Biochemist: The target is the twitching motility protein PilT from Oscillatoriophycideae: MLAVDTNTFVRLLTQDDEPQYDKSLQIFQKQDIFVPDTVLLETEWVLRFAYNFKPSEICQVFRNLLGLPNVHPTNATLIAQALRWHENSLDFADALHLAQSQSCSVLYTLDAKFAKR

The starting minibinder is: SNFRQFSGNFSEDDMRRLEKIVKRIREAMDGGDDKDVKKELEEFKAFVEKQLRRLKKRLKKSDDPEEREELQELIRQLRVENPIADILLGRLS

Predicted complex (target, then binder):
Amino acid sequence: MLAVDTNTFVRLLTQDDEPQYDKSLQIFQKQDIFVPDTVLLETEWVLRFAYNFKPSEICQVFRNLLGLPNVHPTNATLIAQALRWHENSLDFADALHLAQSQSCSVLYTLDAKFAKR
Amino acid sequence: SNFRQFSGNFSEDDMRRLEKIVKRIREAMDGGDDKDVKKELEEFKAFVEKQLRRLKKRLKKSDDPEEREELQELIRQLRVENPIADILLGRLS
Repeated sequence: MLAVDTNTFVRLLTQDDEPQYDKSLQIFQKQDIFVPDTVLLETEWVLRFAYNFKPSEICQVFRNLLGLPNVHPTNATLIAQALRWHENSLDFADALHLAQSQSCSVLYTLDAKFAKR
Repeated sequence: SNFRQFSGNFSEDDMRRLEKIVKRIREAMDGGDDKDVKKELEEFKAFVEKQLRRLKKRLKKSDDPEEREELQELIRQLRVENPIADILLGRLS
């Protein structure tokens, strides 16, 4: 299993450099891929700010790639929840942090108690 | 009126056809027949690439900011489907 970096992910998704797309594609085709949470965070930021992707577009992209049988996130359920919040206007880094904190009774309770309506 | 035909033809019908093709790919994968899956993925890739060429050509000729943004959004949506097909095709033996 190979951990992918942000550049590989971005080259694959944006396809704006054909040689780098082909190299990234071979990486995704040849082995099982681990996607670190930090790579998702960095990729979201690059797609949003450098490539003008909307949150719904980024969430669709991430669902499609992370749904592939050889692509493994740290926690698919947790990331799916973060993507749902991101689609509904929560910043992706905040959504991922909240999802990771959700199982911690103390931190989650404080966030829910002070959440804006 | 030509703006209405452009939007309806491209955003609704083309996306519905794309979703139907994706559904057929998933059904073929569940059936376990790699030849059917490969055939559907090749058809999907050809469809996506044809639509991308059409959209890029229209974008090149457009100087309406609203139309340009709509075309760029459609291009982004279709472009991200291409890597998915390529990954799956390369992993089938």

Structural biologist: All structures and outcomes here are computed predictions, not measurements, and real binding may differ.

Biochemist: What does I84N+R91T do to the binder?

Structural biologist: Both edits sit in its fourth helix, where I84 rests against target N64, L65 and L68, while R91 touches target Q29 and N70 and hydrogen-bonds to the Q29 backbone. The variant scores below the starting design. It has no reliable placement, so its contacts are unknown. A polar asparagine may suit the leucine patch poorly, or threonine may be too short to replace arginine.

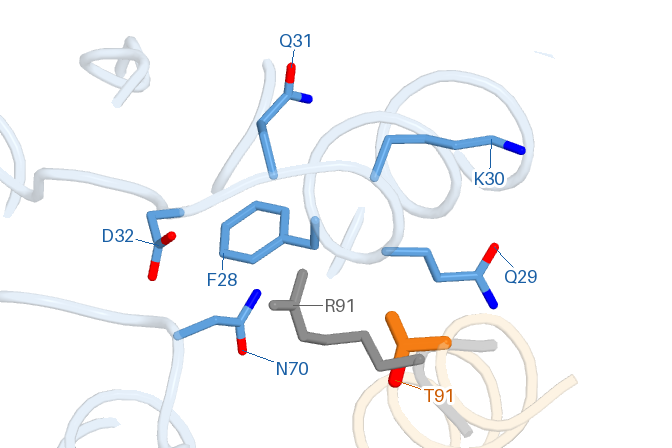
R91T overlaid on the earlier pose near target Q29 and N70, with the old side chain gray, the new one orange and target residues blue. Dashes in these pictures mark polar contacts in a single prediction; only those that persist from model to model count as bonds in the text.

Biochemist: What about R79W+G90N?

Structural biologist: On the same helix, R79 makes a backbone hydrogen bond with target Q15, and G90 grazes target Q29. Predicted affinity falls, and the binding pose is uncertain. Either a rigid indole or a side chain in place of glycine could be awkward to accommodate.

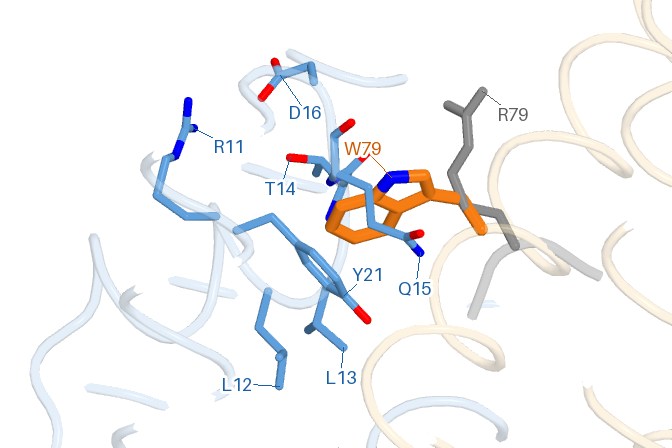
R79W superimposed on the earlier pose, beside target T14, Q15 and Y21.

Biochemist: And E69Q+R76H?

Structural biologist: Binder E69 just reaches target K54, while R76 lies against target F53 and forms a salt bridge with E57. This pair ranks worse. No dependable pose emerges, so the cause is unclear, although a mostly neutral histidine is unlikely to keep that salt bridge.

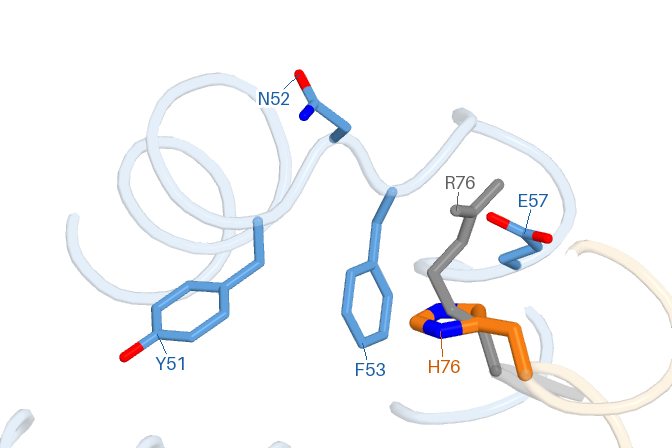
R76H with target Y51, N52, F53 and E57.

Biochemist: How does E73Y+R79L fare?

Structural biologist: Binder E73 forms a salt bridge with target K54 but also sits near the like-charged E57; R79 has its backbone bond to target Q15. The edits are predicted to impair binding, leaving the starting design as the incumbent. The variant cannot be placed confidently. Perhaps these polar surroundings disfavor greasier side chains.

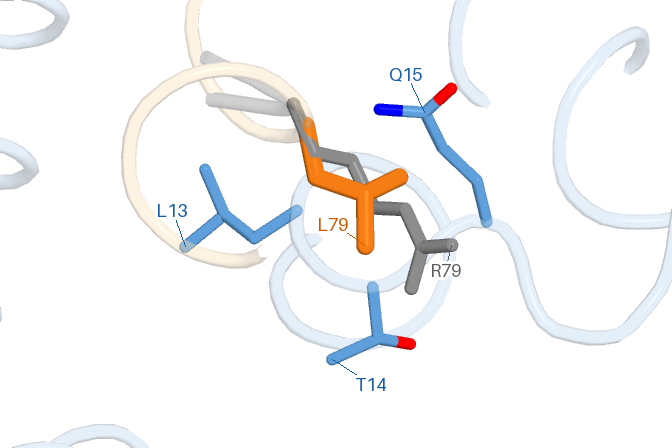
R79L beside target L13, T14 and Q15.

Biochemist: What happens with R79K+D86K?

Structural biologist: Besides R79, this replaces binder D86, which hydrogen-bonds to target Y21, touches L25 and has a backbone bond with Q29. The modelled interface improves, making this the incumbent. K79 keeps the Q15 bond, leans against that residue and adds a hydrogen bond to the target T14 backbone. K86 retains the L25 and Q29 contacts but gives up Y21. Elsewhere, binder E73 and Q77 settle against target E57, Q77 bonding to its backbone, while R91 loses its bond to target Q29. The helix may seat better overall, but neither lysine can be credited alone.

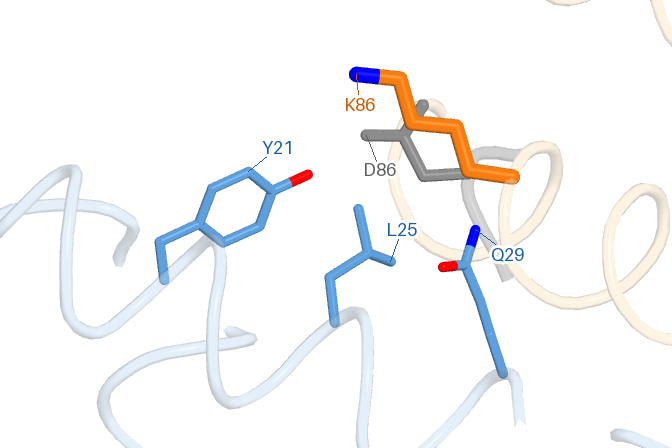
D86K with target Y21, L25 and Q29.

Biochemist: What comes of R76H+V80W?

Structural biologist: In the incumbent, R76 engages target F53 and E57, and V80 nestles against target L13 and V61. The variant scores far below it, with no trustworthy pose. Tryptophan is plausibly too large for the valine's site, though the histidine may contribute.

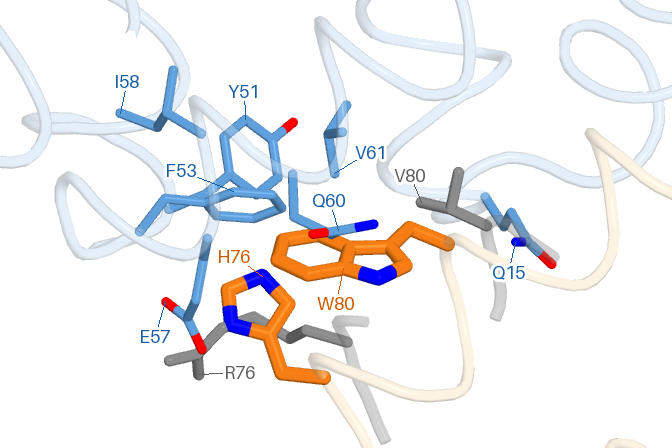
V80W and R76H among target F53, E57, Q60 and V61.

Biochemist: And R76E+K86M?

Structural biologist: Binder R76 pairs with target E57 beside F53, and K86 meets target L25 and Q29. Predicted affinity falls sharply. The new contacts cannot be read reliably, but glutamate would put a negative charge beside E57, probably turning attraction into repulsion. The methionine's share is unresolved.

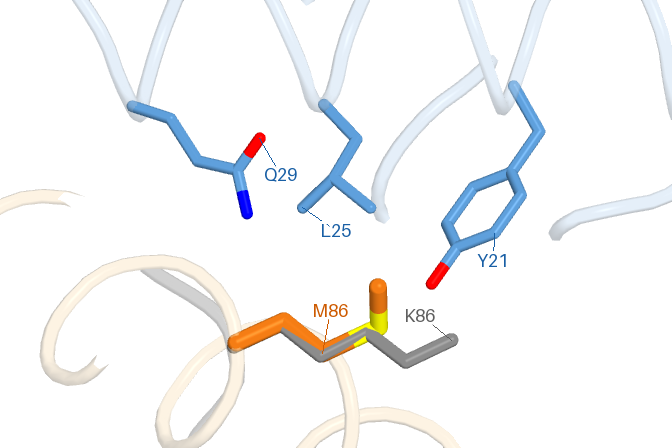
K86M overlaid on the earlier pose near target Y21, L25 and Q29.

Biochemist: How about N2I+E73Q?

Structural biologist: N2, in the binder's first helix, brushes target Q60. E73 touches both target K54, which attracts it, and E57, which repels it. This variant ranks better and becomes the incumbent. I2 has no consistent target contact, Q73 only skims K54 and E57, and binder Q77 loses its bond to the E57 backbone. Relief of charge repulsion may outweigh the lost salt bridge, though an effect of I2 cannot be excluded.

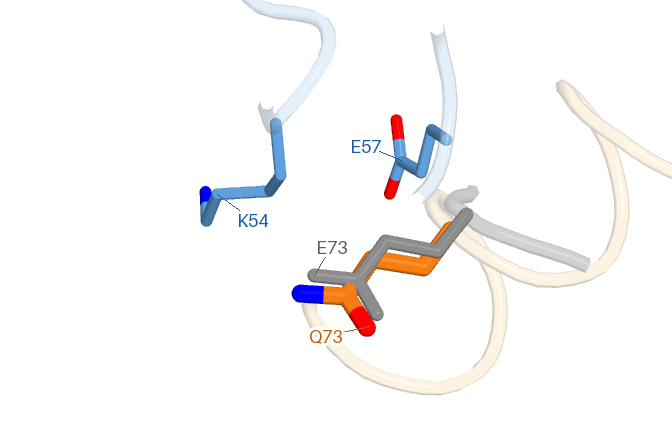
E73Q beside target K54 and E57.

Biochemist: What does E81N+K86Y do?

Structural biologist: Binder E81 hydrogen-bonds to target N64, and K86 lies along target L25 with its backbone bond to Q29. The modelled interface deteriorates badly, and the binder's position becomes uncertain. Asparagine may fall short of N64, or tyrosine may fit poorly where a flexible lysine lies.

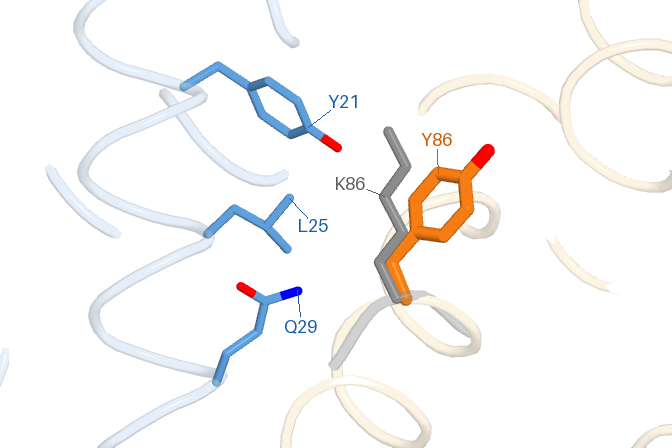
K86Y with target Y21, L25 and Q29.

Biochemist: And V80I+I87L?

Structural biologist: Both binder positions face hydrophobic surface: V80 meets target L13 and V61, and I87 meets target L25, F28 and L68. The pair ranks far worse and yields no credible pose. Since these edits only add a carbon and move a branch, I infer that at least one site is sensitive to exact shape.

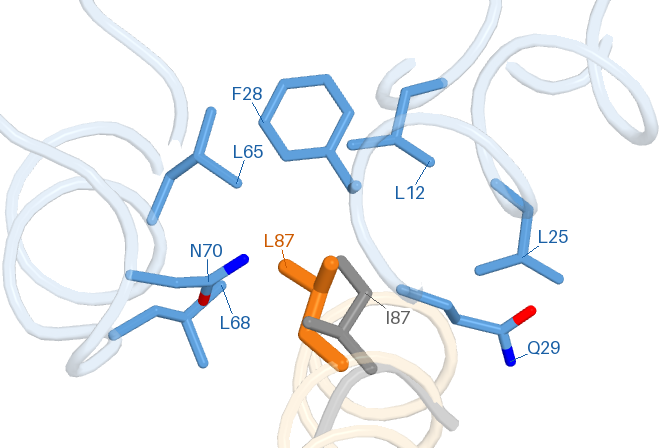
I87L superimposed on the earlier pose, among target L25, F28 and L68.

Biochemist: What about P83T+G90A?

Structural biologist: Binder P83 sits against target L12, Q15 and Y21, while G90 hardly reaches target Q29. Predicted affinity rises, and both edits carry forward. T83 keeps the L12 contact and hydrogen-bonds to Q15 and Y21, and A90 rests on Q29. Binder R76 and K79 lose their bonds to the backbones of target N52 and T14, respectively. Threonine's hydroxyl offers bonding that proline cannot, and replacing proline and glycine may also steady the helix, so either edit could be responsible.

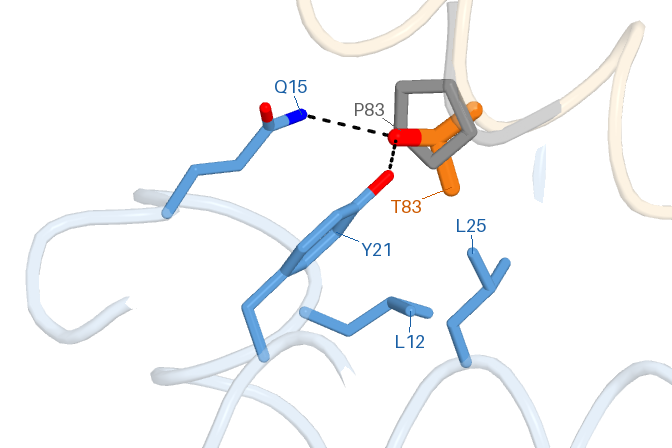
P83T with target L12, Q15 and Y21.

Biochemist: How does R76H+I84A compare?

Structural biologist: Binder R76 still contacts target F53 and E57, and I84 covers target N64, L65 and L68. The variant scores about level with the incumbent, which stays. H76 keeps F53 without the salt bridge, and A84 keeps only L68. Binder Q77 gains target Q60 and V80 gains target L13 and N64, while L88 leaves target L68. The gains may offset the losses; in this background, neither the salt bridge nor a large residue at 84 appears essential.

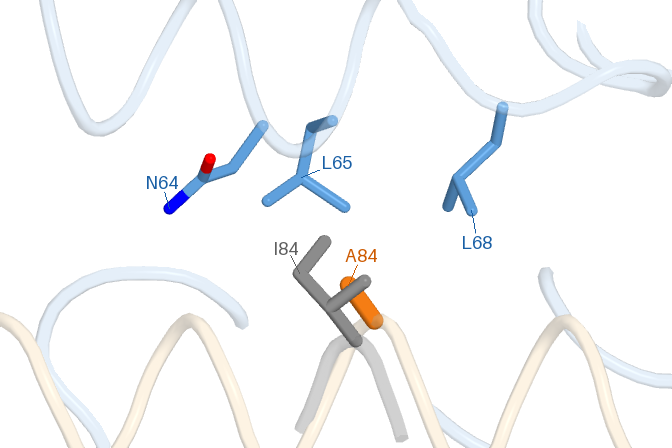
I84A beside target N64, L65 and L68.

Biochemist: What happens with S1R+R91T?

Structural biologist: S1, at the binder's amino terminus, lightly touches target Q60, and R91 lies against target N70. The edits are predicted to impair binding severely. R1 grazes target N64, and T91 contacts target P69 and N70, which does not explain so large a drop. R91T also appears in an earlier losing pair, making it a suspect, though an unproven one.

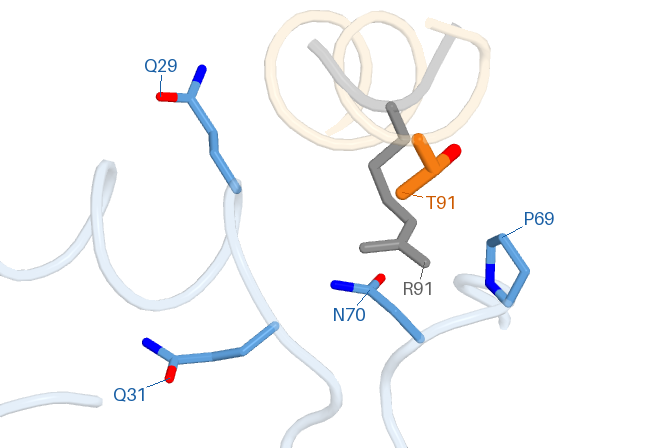
R91T near target Q29, P69 and N70.

Biochemist: And I2M+E69D?

Structural biologist: In the current model, binder I2 skims target Q60, and E69 forms a salt bridge with target K54. Predicted affinity is essentially unchanged, so neither edit is kept. M2 makes fuller contact with Q60, the shorter D69 scarcely reaches K54, and binder V80 picks up target L13. These peripheral changes may cancel, or simply matter little.

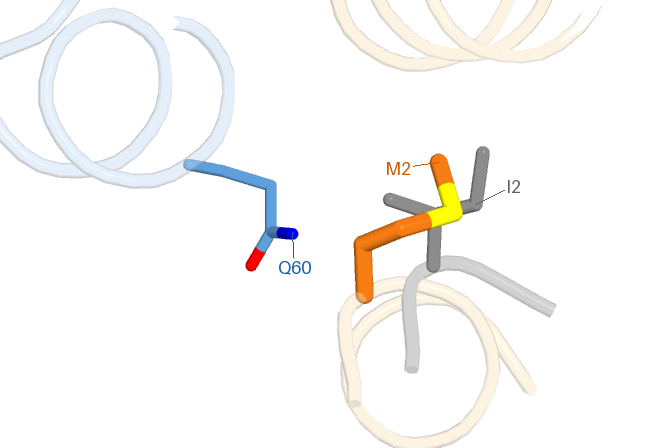
I2M beside target Q60.

Biochemist: What does Q73V+Q77L give?

Structural biologist: Both binder glutamines rest against target E57. The variant ranks about the same, and the incumbent stands. V73 and L77 both keep that contact, and L77 also reaches target Q60. These positions seem to accept nonpolar side chains without profiting from them, perhaps because the facing surface is polar.

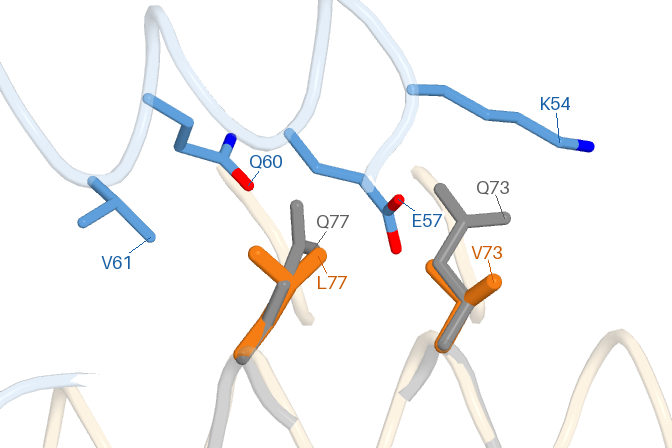
Q77L and Q73V with target K54, E57 and Q60.

Biochemist: How about I84Y+A90Y?

Structural biologist: Binder I84 contacts target N64, L65 and L68, and A90 touches target Q29. The modelled interface holds roughly steady, and the edits are not adopted. Y84 keeps N64 and L68 but loses L65, while Y90 spans target Q29 and K30. Binder Q77, V80 and I87 gain target Q60, L13 and Q29, respectively. Both sites apparently have room for a ring, but added contact need not raise predicted affinity.

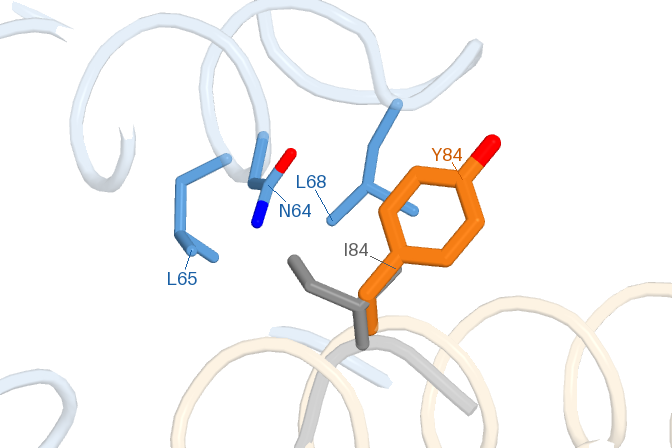
I84Y with target N64, L65 and L68.

Biochemist: And I84A+L88R?

Structural biologist: Binder I84 lies on that same patch of target N64, L65 and L68, and L88, a helical turn along, meets target L68 and P69. The variant scores above the incumbent and replaces it. A84 only brushes N64 and L68, and R88 keeps L68. Binder Q77 gains target Q60, and V80 gains target L13 and N64, as in the earlier variant containing I84A. Alanine may let the helix settle differently, while arginine can touch leucine with its carbon chain and leave its charge in water. Neither edit appears alone, so the credit stays with the pair.

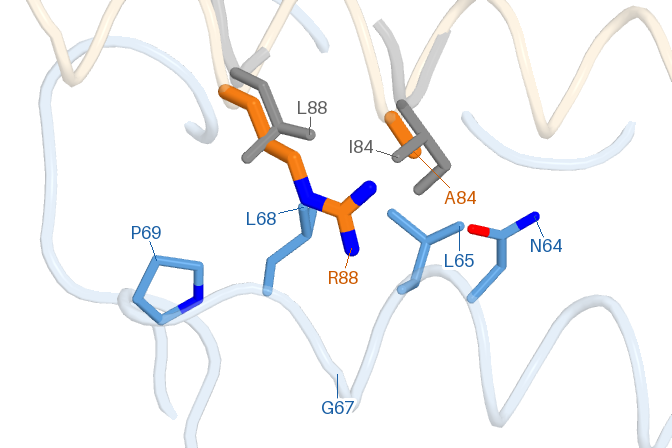
I84A and L88R near target N64, L68 and P69.

Biochemist: Which design is best overall?

Structural biologist: The one carrying N2I+E73Q+R79K+P83T+I84A+D86K+L88R+G90A. It ranks far better than the start, and its interface is confidently predicted. Its sequence is: SIFRQFSGNFSEDDMRRLEKIVKRIREAMDGGDDKDVKKELEEFKAFVEKQLRRLKKRLKKSDDPEEREELQQLIRQLKVENTAAKIRLARLS

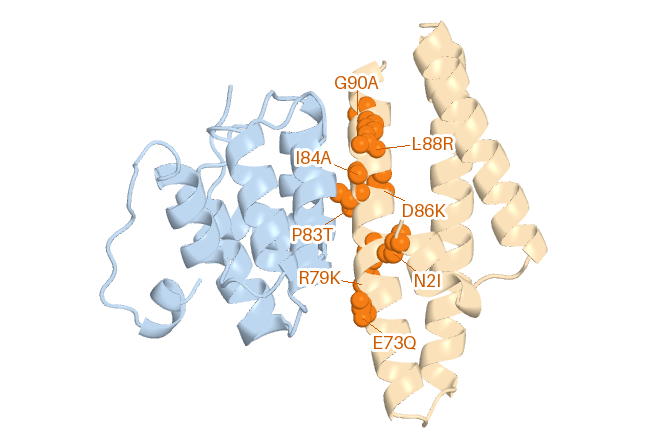
The final complex, with the target pale blue, the binder pale orange and side chains that differ from the start as orange spheres.

Biochemist: So what does this target want from a binder?

Structural biologist: The predictions favor an interface carried by the binder's fourth helix. At its hydrophobic center, V80 meets target L13, V61 and N64, and I87 meets target L25, F28 and L68. Between them, a small hydroxyl-bearing residue, T83, touches target L12 and bonds to Q15 and Y21.

Around that center, they favor long, positively charged side chains: R76 at target F53 and E57, K79 at target Q15, K86 at target L25 and Q29, R88 at target L68, and R91 at target N70, with a salt bridge to D32. Binder Q5, Q77 and E81 add hydrogen bonds to target Q60, the E57 backbone and N64, respectively. A neutral residue suits binder position 73, and alanine suffices at 84 and 90.

The predictions argue against acidic side chains near target E57, enlarging binder V80 or reshaping I87, shortening E81 or R91, and putting hydrophobic or aromatic residues at 79 or 86. Each of these cautions is inferred from paired edits, so the blame for any single one remains uncertain.